# Mutating a nanobody against a Bifidobacterium hydrolase

The target is a haloacid dehalogenase-like hydrolase from Bifidobacterium.

Target sequence: MARYDAVFFDLYGTLIDIRTDEWSQAAWEALRVALNDAGAGYADGDEAKRRFDEELAREMSGHEDDRWYEPEYIPVYQRMLAAHGVDADESTARAIGWVFRHSTTSLFRLYPGVLELLEALGKAGIRTVLVSNAQSSFTRPELALLGLDKALDRILISSEEGTRKPGPKLFELALRREGIDAKRAVMVGNDTTCDIAGAASAGIDGIYLHTEISPESDPDECPQALLSCKGADYGAVLDFVLGRD

Starting nanobody, numbered sequentially along the chain: EVQLVESGGGLVQPGGSLRLSCAASGRVTSNTPLAWYRQAPGKGRELVAGILGDDVIHYADSVKGRFTISRDNAKNTLYLQMNSLRPEDTAVYYCAAGDSWLDVMYGVFENDKDYWGQGTLVTVSS

Predicted structure:
């Protein structure tokens, strides 16, 4: 008998093996070029980065009391263009964000066995729901490139919902949209705070995967999780969820 | 790649003052968001103050009006002037650098993208 009706998944370091460098001068220069191709006049990547952070600070203004507020970067890119007289639609801003994200990325792949896991869960009648701290302009293209947009039953991205893990709201939203009780869901993630403790705050059991993307301070095993795995052991995850352990 | 070295911690009586410094090097520039965090014994790490450039500043409610964050971009140094110190300010204070204002302000540091100093101990006791 399956223990759960739904499995909630973290993305980066849980399903996707990825390496990005947001400090890269080349990435900020790529953002500058993309902004200028759209009609702006930024002189260099440093100016673009300064303006990005200033507009991000404006986007966060008024939300200081919401510790888990997640801004959307799309309006940030639109305001960066508007500062130079360009009235950009959402699709242009999304493309600009993607140029930046792609330029930061040096490794980008599914962990081995992800699609097999999602298929096995689906065949067992278990819903698969992504619950990710992410930016839609970065993450939607990434999901599409790896086929995860078609393999997952539901996708929640924190920037689209205005709230991030470890706050309970994103988890509670996932439960509400799935129409299930918290005890019928389990969160699989690689971050003891954001995923396991976050899910617990919403009454959701946790399965911990200690991967190379886990925070450096996180332990090999998470006491708050019902199962701790070294790396992305999807066989152990599947067995636990299906009650075969 | 990024190095952050705190100094200026020590023992001080309630009501006293200390000034912390953080020497930043490597990839840190005047555009890099910087912050002070602190961690009291047995507690989680919490934001004290953040600064973007030299004029976008945020303080935690617990320190507002008592602490002042500033930076000297020519020296690539972050400062925290702590006045009217209380025993509850006792903590290890950390300098942090992030790739965005969001990461610095909320302490949501992803993998190897954000950098922390080793910390400097401030003890406020009689």
């Amino acid at each position: 008998m399956a223990r759960y009706d739904a499995v909630f998944f973290d993305l980066y370091g849980t399903l996707i093996d990825i390496r990005t460098d947001e400090w890269s001068q080349a990435a900020w220069e790529a953002l500058r070029v993309a902004l200028n191709d759209a009609g702006a006049g930024y002189a260099d990547g440093d100016e673009a980065k300064r303006r990005f952070d200033e507009e991000l600070a404006r986007e966060m203004s008024g939300h200081e009391d919401d510790r888990w507020y997640e801004p959307e970067y799309i309006p940030v890119y639109q305001r960066m263009l508007a500062a130079h007289g360009v009235d950009a639609d959402e699709s242009t801003a999304r493309a600009i964000g993607w140029v930046f994200r792609h330029s930061t990325t040096s490794l980008f792949r599914l962990y081995p066995g992800v699609l097999e896991l999602l298929e096995a869960l689906g065949k067992a009648g278990i819903r698969t729901v992504l619950v990710s701290n992410a930016q839609s302009s970065f993450t939607r293209p990434e999901l599409a490139l790896l086929g995860l947009d078609k393999a997952l039953d539901r996708i929640l991205i924190s920037s689209e919902e205005g709230t991030r893990k470890p706050g309970p709201k994103l988890f509670e939203l996932a439960l509400r949209r799935e129409g299930i009780d918290a005890k019928r869901a389990v969160m699989v993630g690689n971050d003891t705070t954001c995923d396991i403790a976050g899910a617990a705050s919403a009454g959701i059991d946790g399965i911990y995967l200690h991967t190379e993307i886990s925070p450096e301070s996180d332990p090999d095993e998470c006491p708050q999780a019902l199962l701790s795995c070294k790396g992305a052991d999807y066989g152990a995850v599947l067995d636990f969820v299906l009650g075969r352990d | 790649e990024v190095q952050l070295v705190e100094s200026g911690g020590g023992l001080v009586q309630p009501g006293g003052s200390l000034r912390l410094s953080c020497a930043a090097s490597g990839r840190v520039t005047s555009n890099t968001p910087l912050a002070w965090y602190r961690q009291a014994p047995g507690k989680g790490r919490e934001l004290v103050a953040g600064i973007l450039g030299d004029d976008v500043i945020h303080y935690a409610d617990s320190v507002k009006g008592r602490f002042t964050i500033s930076r000297d971009n020519a020296k690539n140094t972050l400062y925290l002037q702590m006045n009217s110190l209380r025993p509850e300010d006792t903590a290890v204070y950390y300098c942090a650098a992030g790739d965005s204002w969001l990461d610095v302000m909320y302490g949501v540091f992803e993998n190897d993208k954000d950098y922390w100093g080793q910390g400097t101990l401030v003890t406020v006791s009689s």

All structures and effects on binding described here are computational predictions, not measurements.

Design 1. If Gly98 to Gln is applied to the binder's CDR3, predicted binding falls sharply. The glycine only grazes target Trp23, and with glutamine the nanobody has no reliable placement. The loop may need glycine's small size or backbone freedom. The starting design remains the incumbent, the best so far.

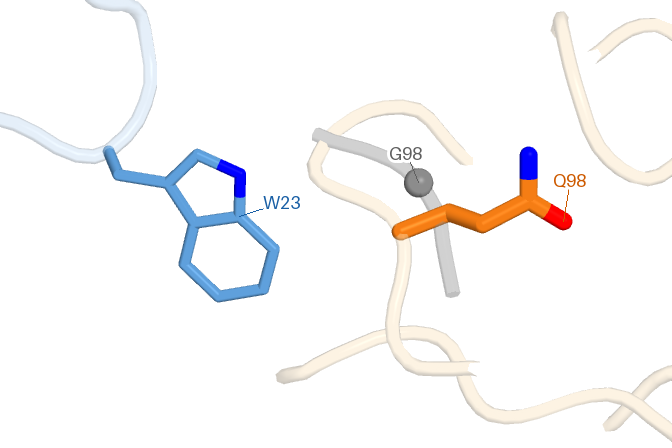
Gly98 to Gln beside target Trp23, with the old side chain gray, the new one orange and target residues blue. Here and below, any dashes link polar atoms that lie close in one sampled model; the text counts only contacts that most of the models share.

Design 2. The Gly98 to Glu variant is predicted to bind more weakly than the incumbent. Glutamate makes little more contact with target Trp23 than glycine does, while binder Asp99 and Trp101 lose their backbone hydrogen bonds to target Lys49 and Asp53. A side chain here appears to disturb the neighboring loop.

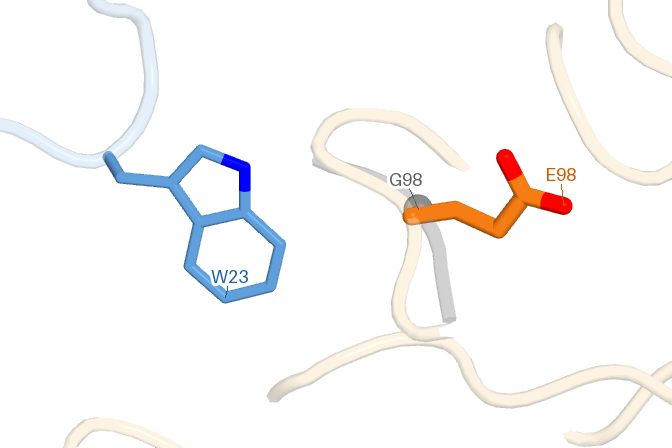
Gly98 to Glu beside target Trp23.

Design 3. Relative to the incumbent, Leu52 to Tyr in CDR2 makes the modelled interaction much weaker. Leucine rests against target Asp53. The larger ring may not fit there, but the variant yields no dependable structure in which to check this.

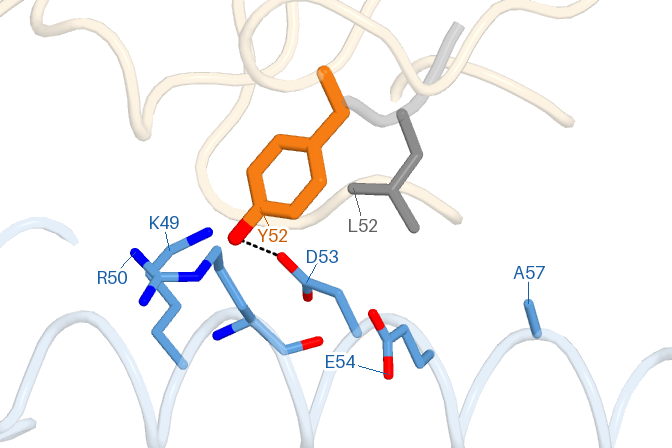
Leu52 to Tyr near target Arg50, Asp53 and Glu54.

Design 4. With Trp101 to Gly in CDR3, binding is expected to go down. The backbone hydrogen bond to target Asp53 survives, but packing against target Ala57 and Met60 disappears with the ring. Covering this nonpolar patch of helix is probably what tryptophan contributes.

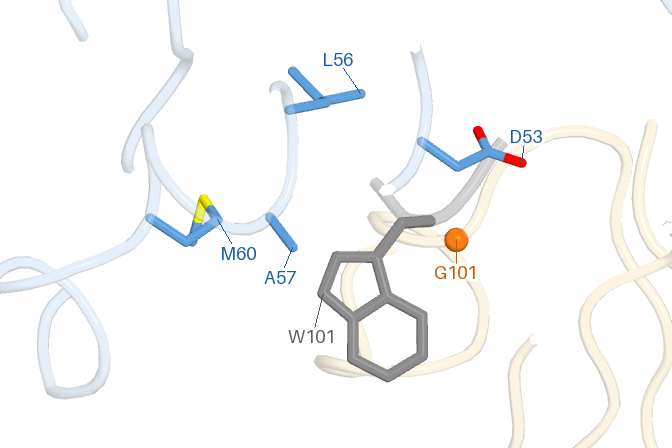
Trp101 to Gly with target Asp53, Leu56, Ala57 and Met60.

Design 5. Set against the incumbent, the Arg27 to Phe variant is predicted to bind far more weakly. This CDR1 arginine forms a salt bridge with target Asp21 and lies against target Trp23. Phenylalanine cannot supply the charge pair, which may explain why no convincing complex emerges.

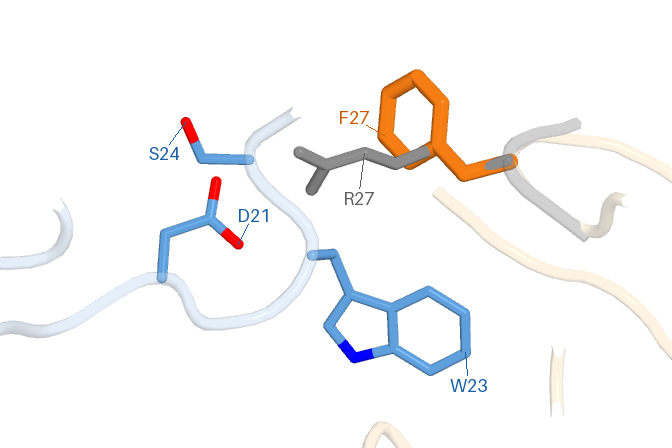
Arg27 to Phe near target Asp21, Trp23 and Ser24.

Design 6. Asp99 to Pro in CDR3 makes the predicted interaction much stronger than the incumbent's. Aspartate holds a negative charge close to target Glu22. Proline removes that charge while keeping the packing against target Glu22 and Trp23 and the backbone hydrogen bond to target Lys49. Binder Trp101 and Leu102 also gain contact with target Leu56 and Tyr73, respectively. Relief of repulsion, perhaps with a stiffer loop, is the likely cause. This design becomes the incumbent.

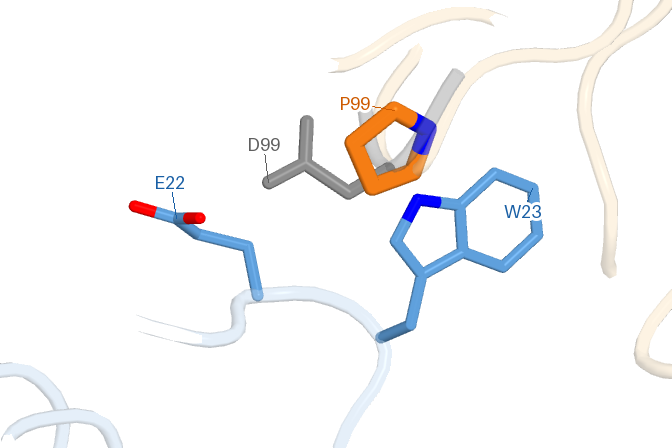
Asp99 to Pro beside target Glu22 and Trp23.

Design 7. If Gly53 to Asn is added in CDR2, computed binding goes up. Glycine has no consistent partner, whereas the asparagine amide hydrogen-bonds to target Glu54, and binder Leu52 now packs against that same glutamate. These gains seem to outweigh a lost hydrogen bond from binder Tyr106 to the backbone of target Tyr69. Asn53 is carried forward with Pro99.

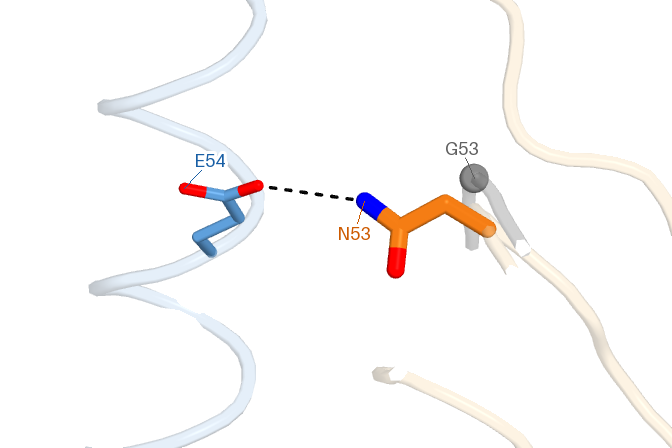
Gly53 to Asn beside target Glu54.

Design 8. The variant combining Ala97 to Ile, Leu102 to Trp and Tyr106 to Asp, all in CDR3, is predicted to bind far more weakly than the incumbent. Ile97 presses against target Trp23. Trp102 gains a hydrogen bond to target Glu70 but loses leucine's contact with target Tyr73. Asp106 trades tyrosine's packing against target Met60, Arg67 and Arg164 for a backbone hydrogen bond to that last arginine. Lost packing may matter, but no single mutation can be blamed.

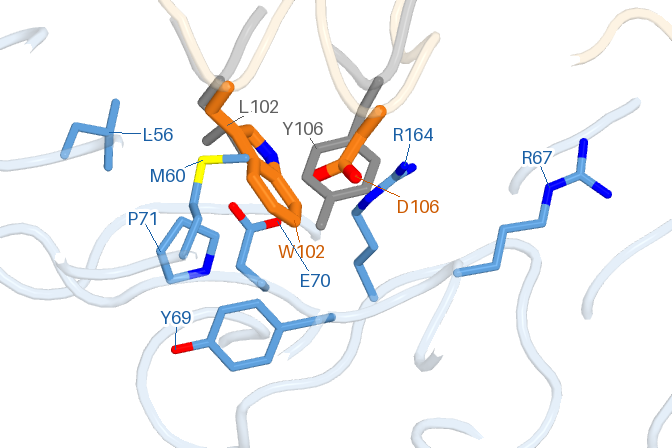
Leu102 to Trp and Tyr106 to Asp among target Met60, Arg67, Glu70 and Arg164.

Design 9. Relative to the incumbent, Gly98 to Ser, Leu102 to Tyr and Lys113 to Tyr in CDR3 make the modelled interaction much weaker. Ser98 still only brushes target Trp23. Tyr102 hydrogen-bonds to target Glu70 and Arg164 but leaves target Leu56 and Tyr73. Tyr113 loses lysine's salt bridge to target Glu22 and its backbone hydrogen bond to target Trp23. Any of the three could contribute.

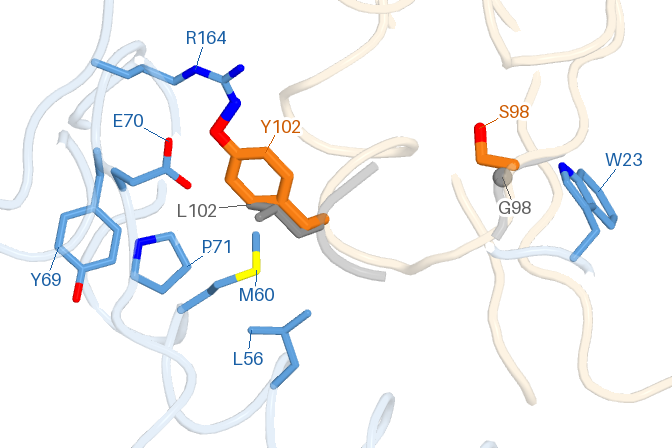
Leu102 to Tyr and Gly98 to Ser with target Trp23, Met60, Glu70 and Arg164.

Design 10. If Asn31 to Tyr in CDR1 is applied with Trp101 to Asp and Glu110 to Met in CDR3, predicted binding drops steeply. The binder shifts position. Tyr31 spreads over target Trp23, Trp28 and their neighbors, where asparagine bonds only to the backbone of target Asp46. Met110 gives up contact with target Cys194, and Asp101 keeps none of tryptophan's contacts. The latter loss echoes design 4, although its share cannot be separated here.

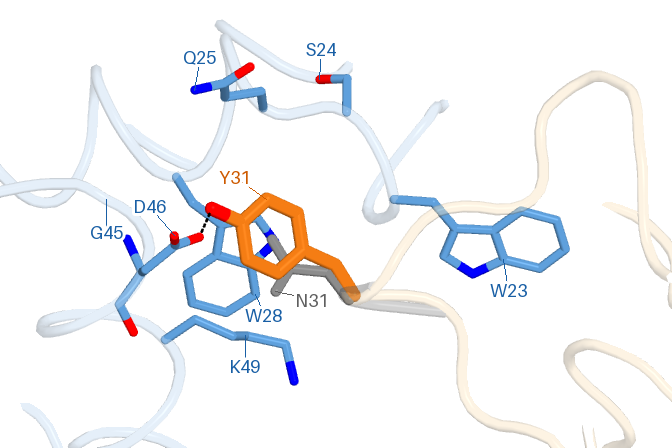
Asn31 to Tyr near target Trp23, Trp28, Asp46 and Lys49, with the old binder overlaid on the new pose.

Design 11. The Ser100 to Met variant is computed to bind much more weakly than the incumbent. This CDR3 serine sits loosely near target Phe52, Leu56 and Tyr73. With methionine the binder moves, the new side chain finds no stable partner, and binder Pro99 loses its hold on target Glu22, Trp23 and Lys49. The contacts do not reveal why the binder moves.

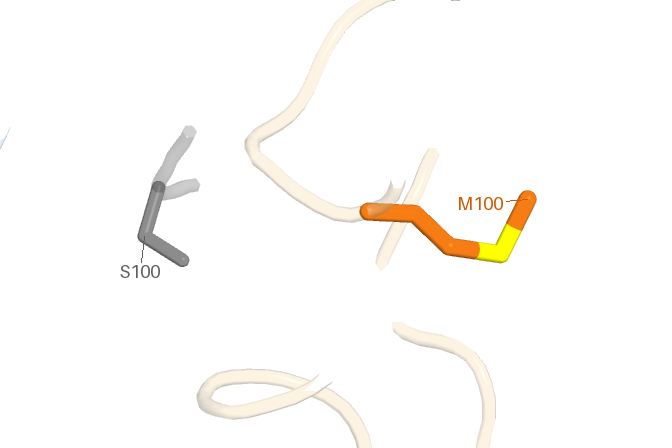
Ser100 to Met, with the old binder overlaid on the new pose and no target residue near enough to draw.

Design 12. Glu110 to Tyr in CDR3 makes the predicted interaction neither clearly stronger nor weaker. Glutamate touches target Cys194 and lies near the like charges of target Asp10, Asp191 and Asp195, while tyrosine leans on target Arg164 instead. Removing an apparent repulsion therefore does not always pay, and the incumbent stays.

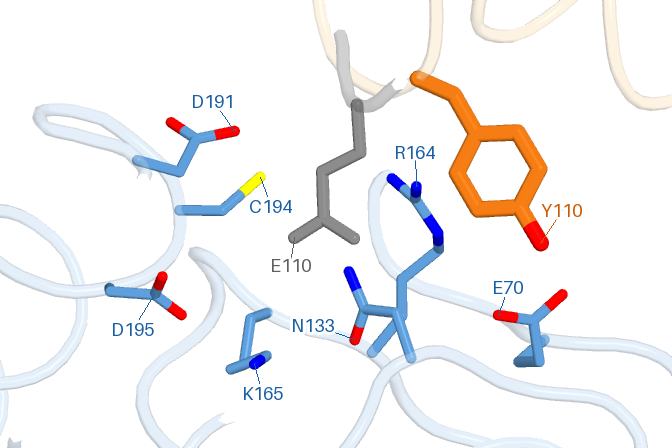
Glu110 to Tyr near target Arg164, Asp191, Cys194 and Asp195.

Design 13. When Ser100 to Thr, Tyr106 to Gln and Asp114 to Val are applied to CDR3, binding is expected to go up. Threonine, one methyl group larger than serine, packs against target Trp28 and Phe52. Gln106 gives up tyrosine's contact with target Met60 and Arg67 but hydrogen-bonds to target Arg164 and the backbone of target Tyr69, while binder Met105 takes up contact with that methionine. Position 114 has no lasting partner before or after. The credit cannot be divided, and all three mutations enter the incumbent.

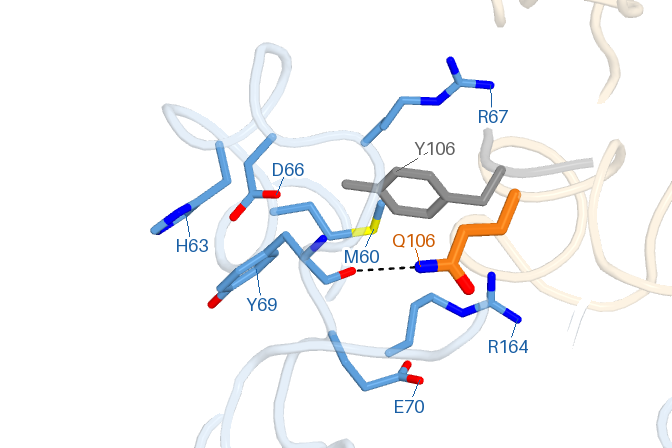
Tyr106 to Gln among target Met60, Arg67, Tyr69 and Arg164.

Design 14. The Tyr115 to Met variant and the incumbent are predicted to bind about equally. Both side chains lie against target Trp23 at the end of CDR3, which suggests that this contact needs nonpolar surface more than an aromatic ring. The incumbent keeps tyrosine.

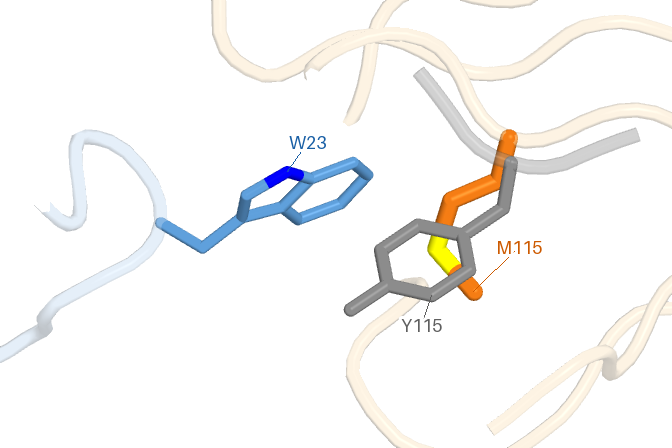
Tyr115 to Met beside target Trp23.

Design 15. Relative to the incumbent, Thr100 to Met leaves the modelled interaction essentially unchanged. Methionine keeps the contacts with target Trp28 and Phe52 and adds target Glu22, Tyr73 and Phe100, without evident benefit. The same residue is costly in design 11, so its fit probably depends on the rest of the loop, which now carries Gln106 and Val114. Threonine is retained.

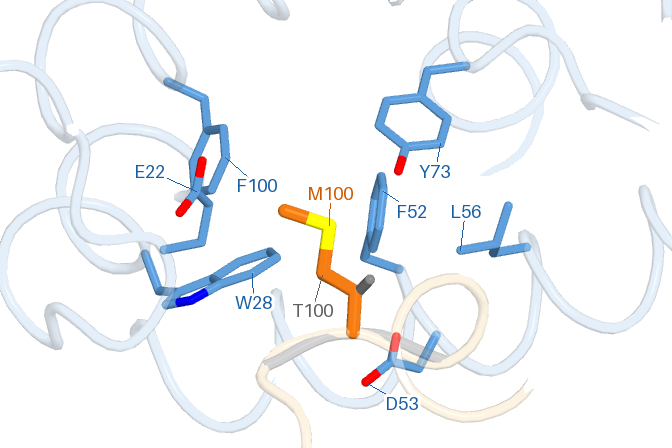
Thr100 to Met among target Trp28, Phe52, Tyr73 and Phe100.

Design 16. If Val56 to Lys in CDR2 is combined with Pro99 to Tyr and Asn111 to Val in CDR3, predicted binding falls a long way. The binder shifts, and none of the new residues holds a contact. Val56 only skims target Glu54 and Ala57 in the incumbent, and Asn111 has no regular partner. Losing proline's contacts with target Glu22, Trp23 and Lys49 is thus a plausible cause, though not an isolated one.

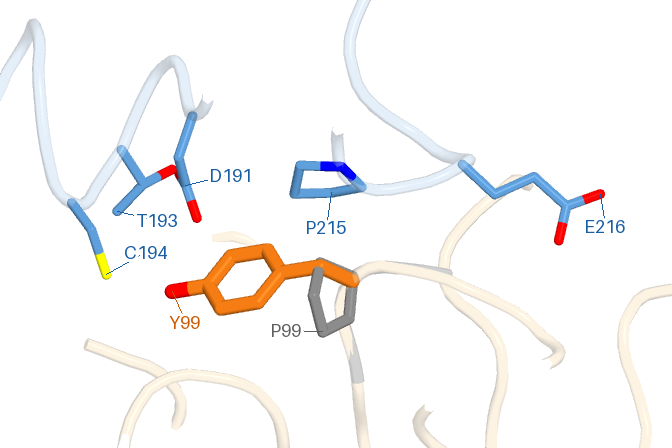
Pro99 to Tyr near target Asp191, Cys194 and Pro215, with the old binder overlaid on the new pose.

The best overall is design 13, which is predicted to bind far more strongly than the start. It carries Gly53 to Asn, Asp99 to Pro, Ser100 to Thr, Tyr106 to Gln and Asp114 to Val.

Final sequence: EVQLVESGGGLVQPGGSLRLSCAASGRVTSNTPLAWYRQAPGKGRELVAGILNDDVIHYADSVKGRFTISRDNAKNTLYLQMNSLRPEDTAVYYCAAGPTWLDVMQGVFENDKVYWGQGTLVTVSS

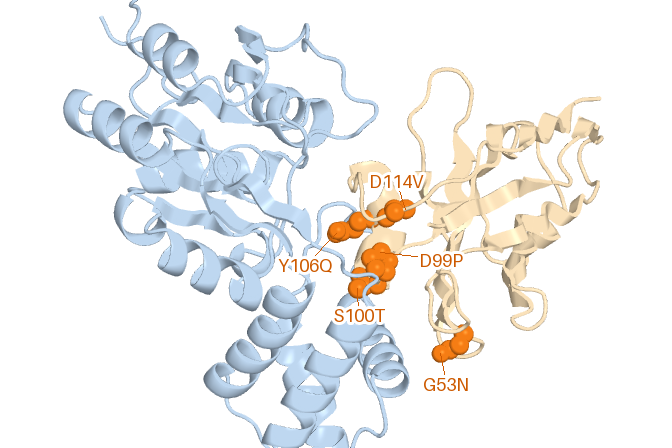
The whole final complex, with the target pale blue, the binder pale orange and side chains that differ from the start as orange spheres.

The predictions favor a binder that grips both the target's Asp21 to Trp23 loop and its helix from Lys49 to Met60. At the acidic loop, they favor binder Arg27 for its salt bridge, glycine at 98, uncharged proline at 99 and a packing side chain such as tyrosine or methionine at 115. Along the helix, they favor leucine at binder position 52, a hydrogen-bonding asparagine at 53 and the broad ring of Trp101. Binder Thr100 and Leu102 supply further packing, and Gln106 and Lys113 polar contacts, although the case for these four rests on combined mutations.

The changes to avoid in the binder are a side chain at 98, an aromatic replacement at 27 or 52, a negative charge at 99 and loss of the ring at 101. Methionine at 100 is tolerated in only one of the two settings tried. Extra contacts alone do not ensure better predicted binding, especially when established ones are given up.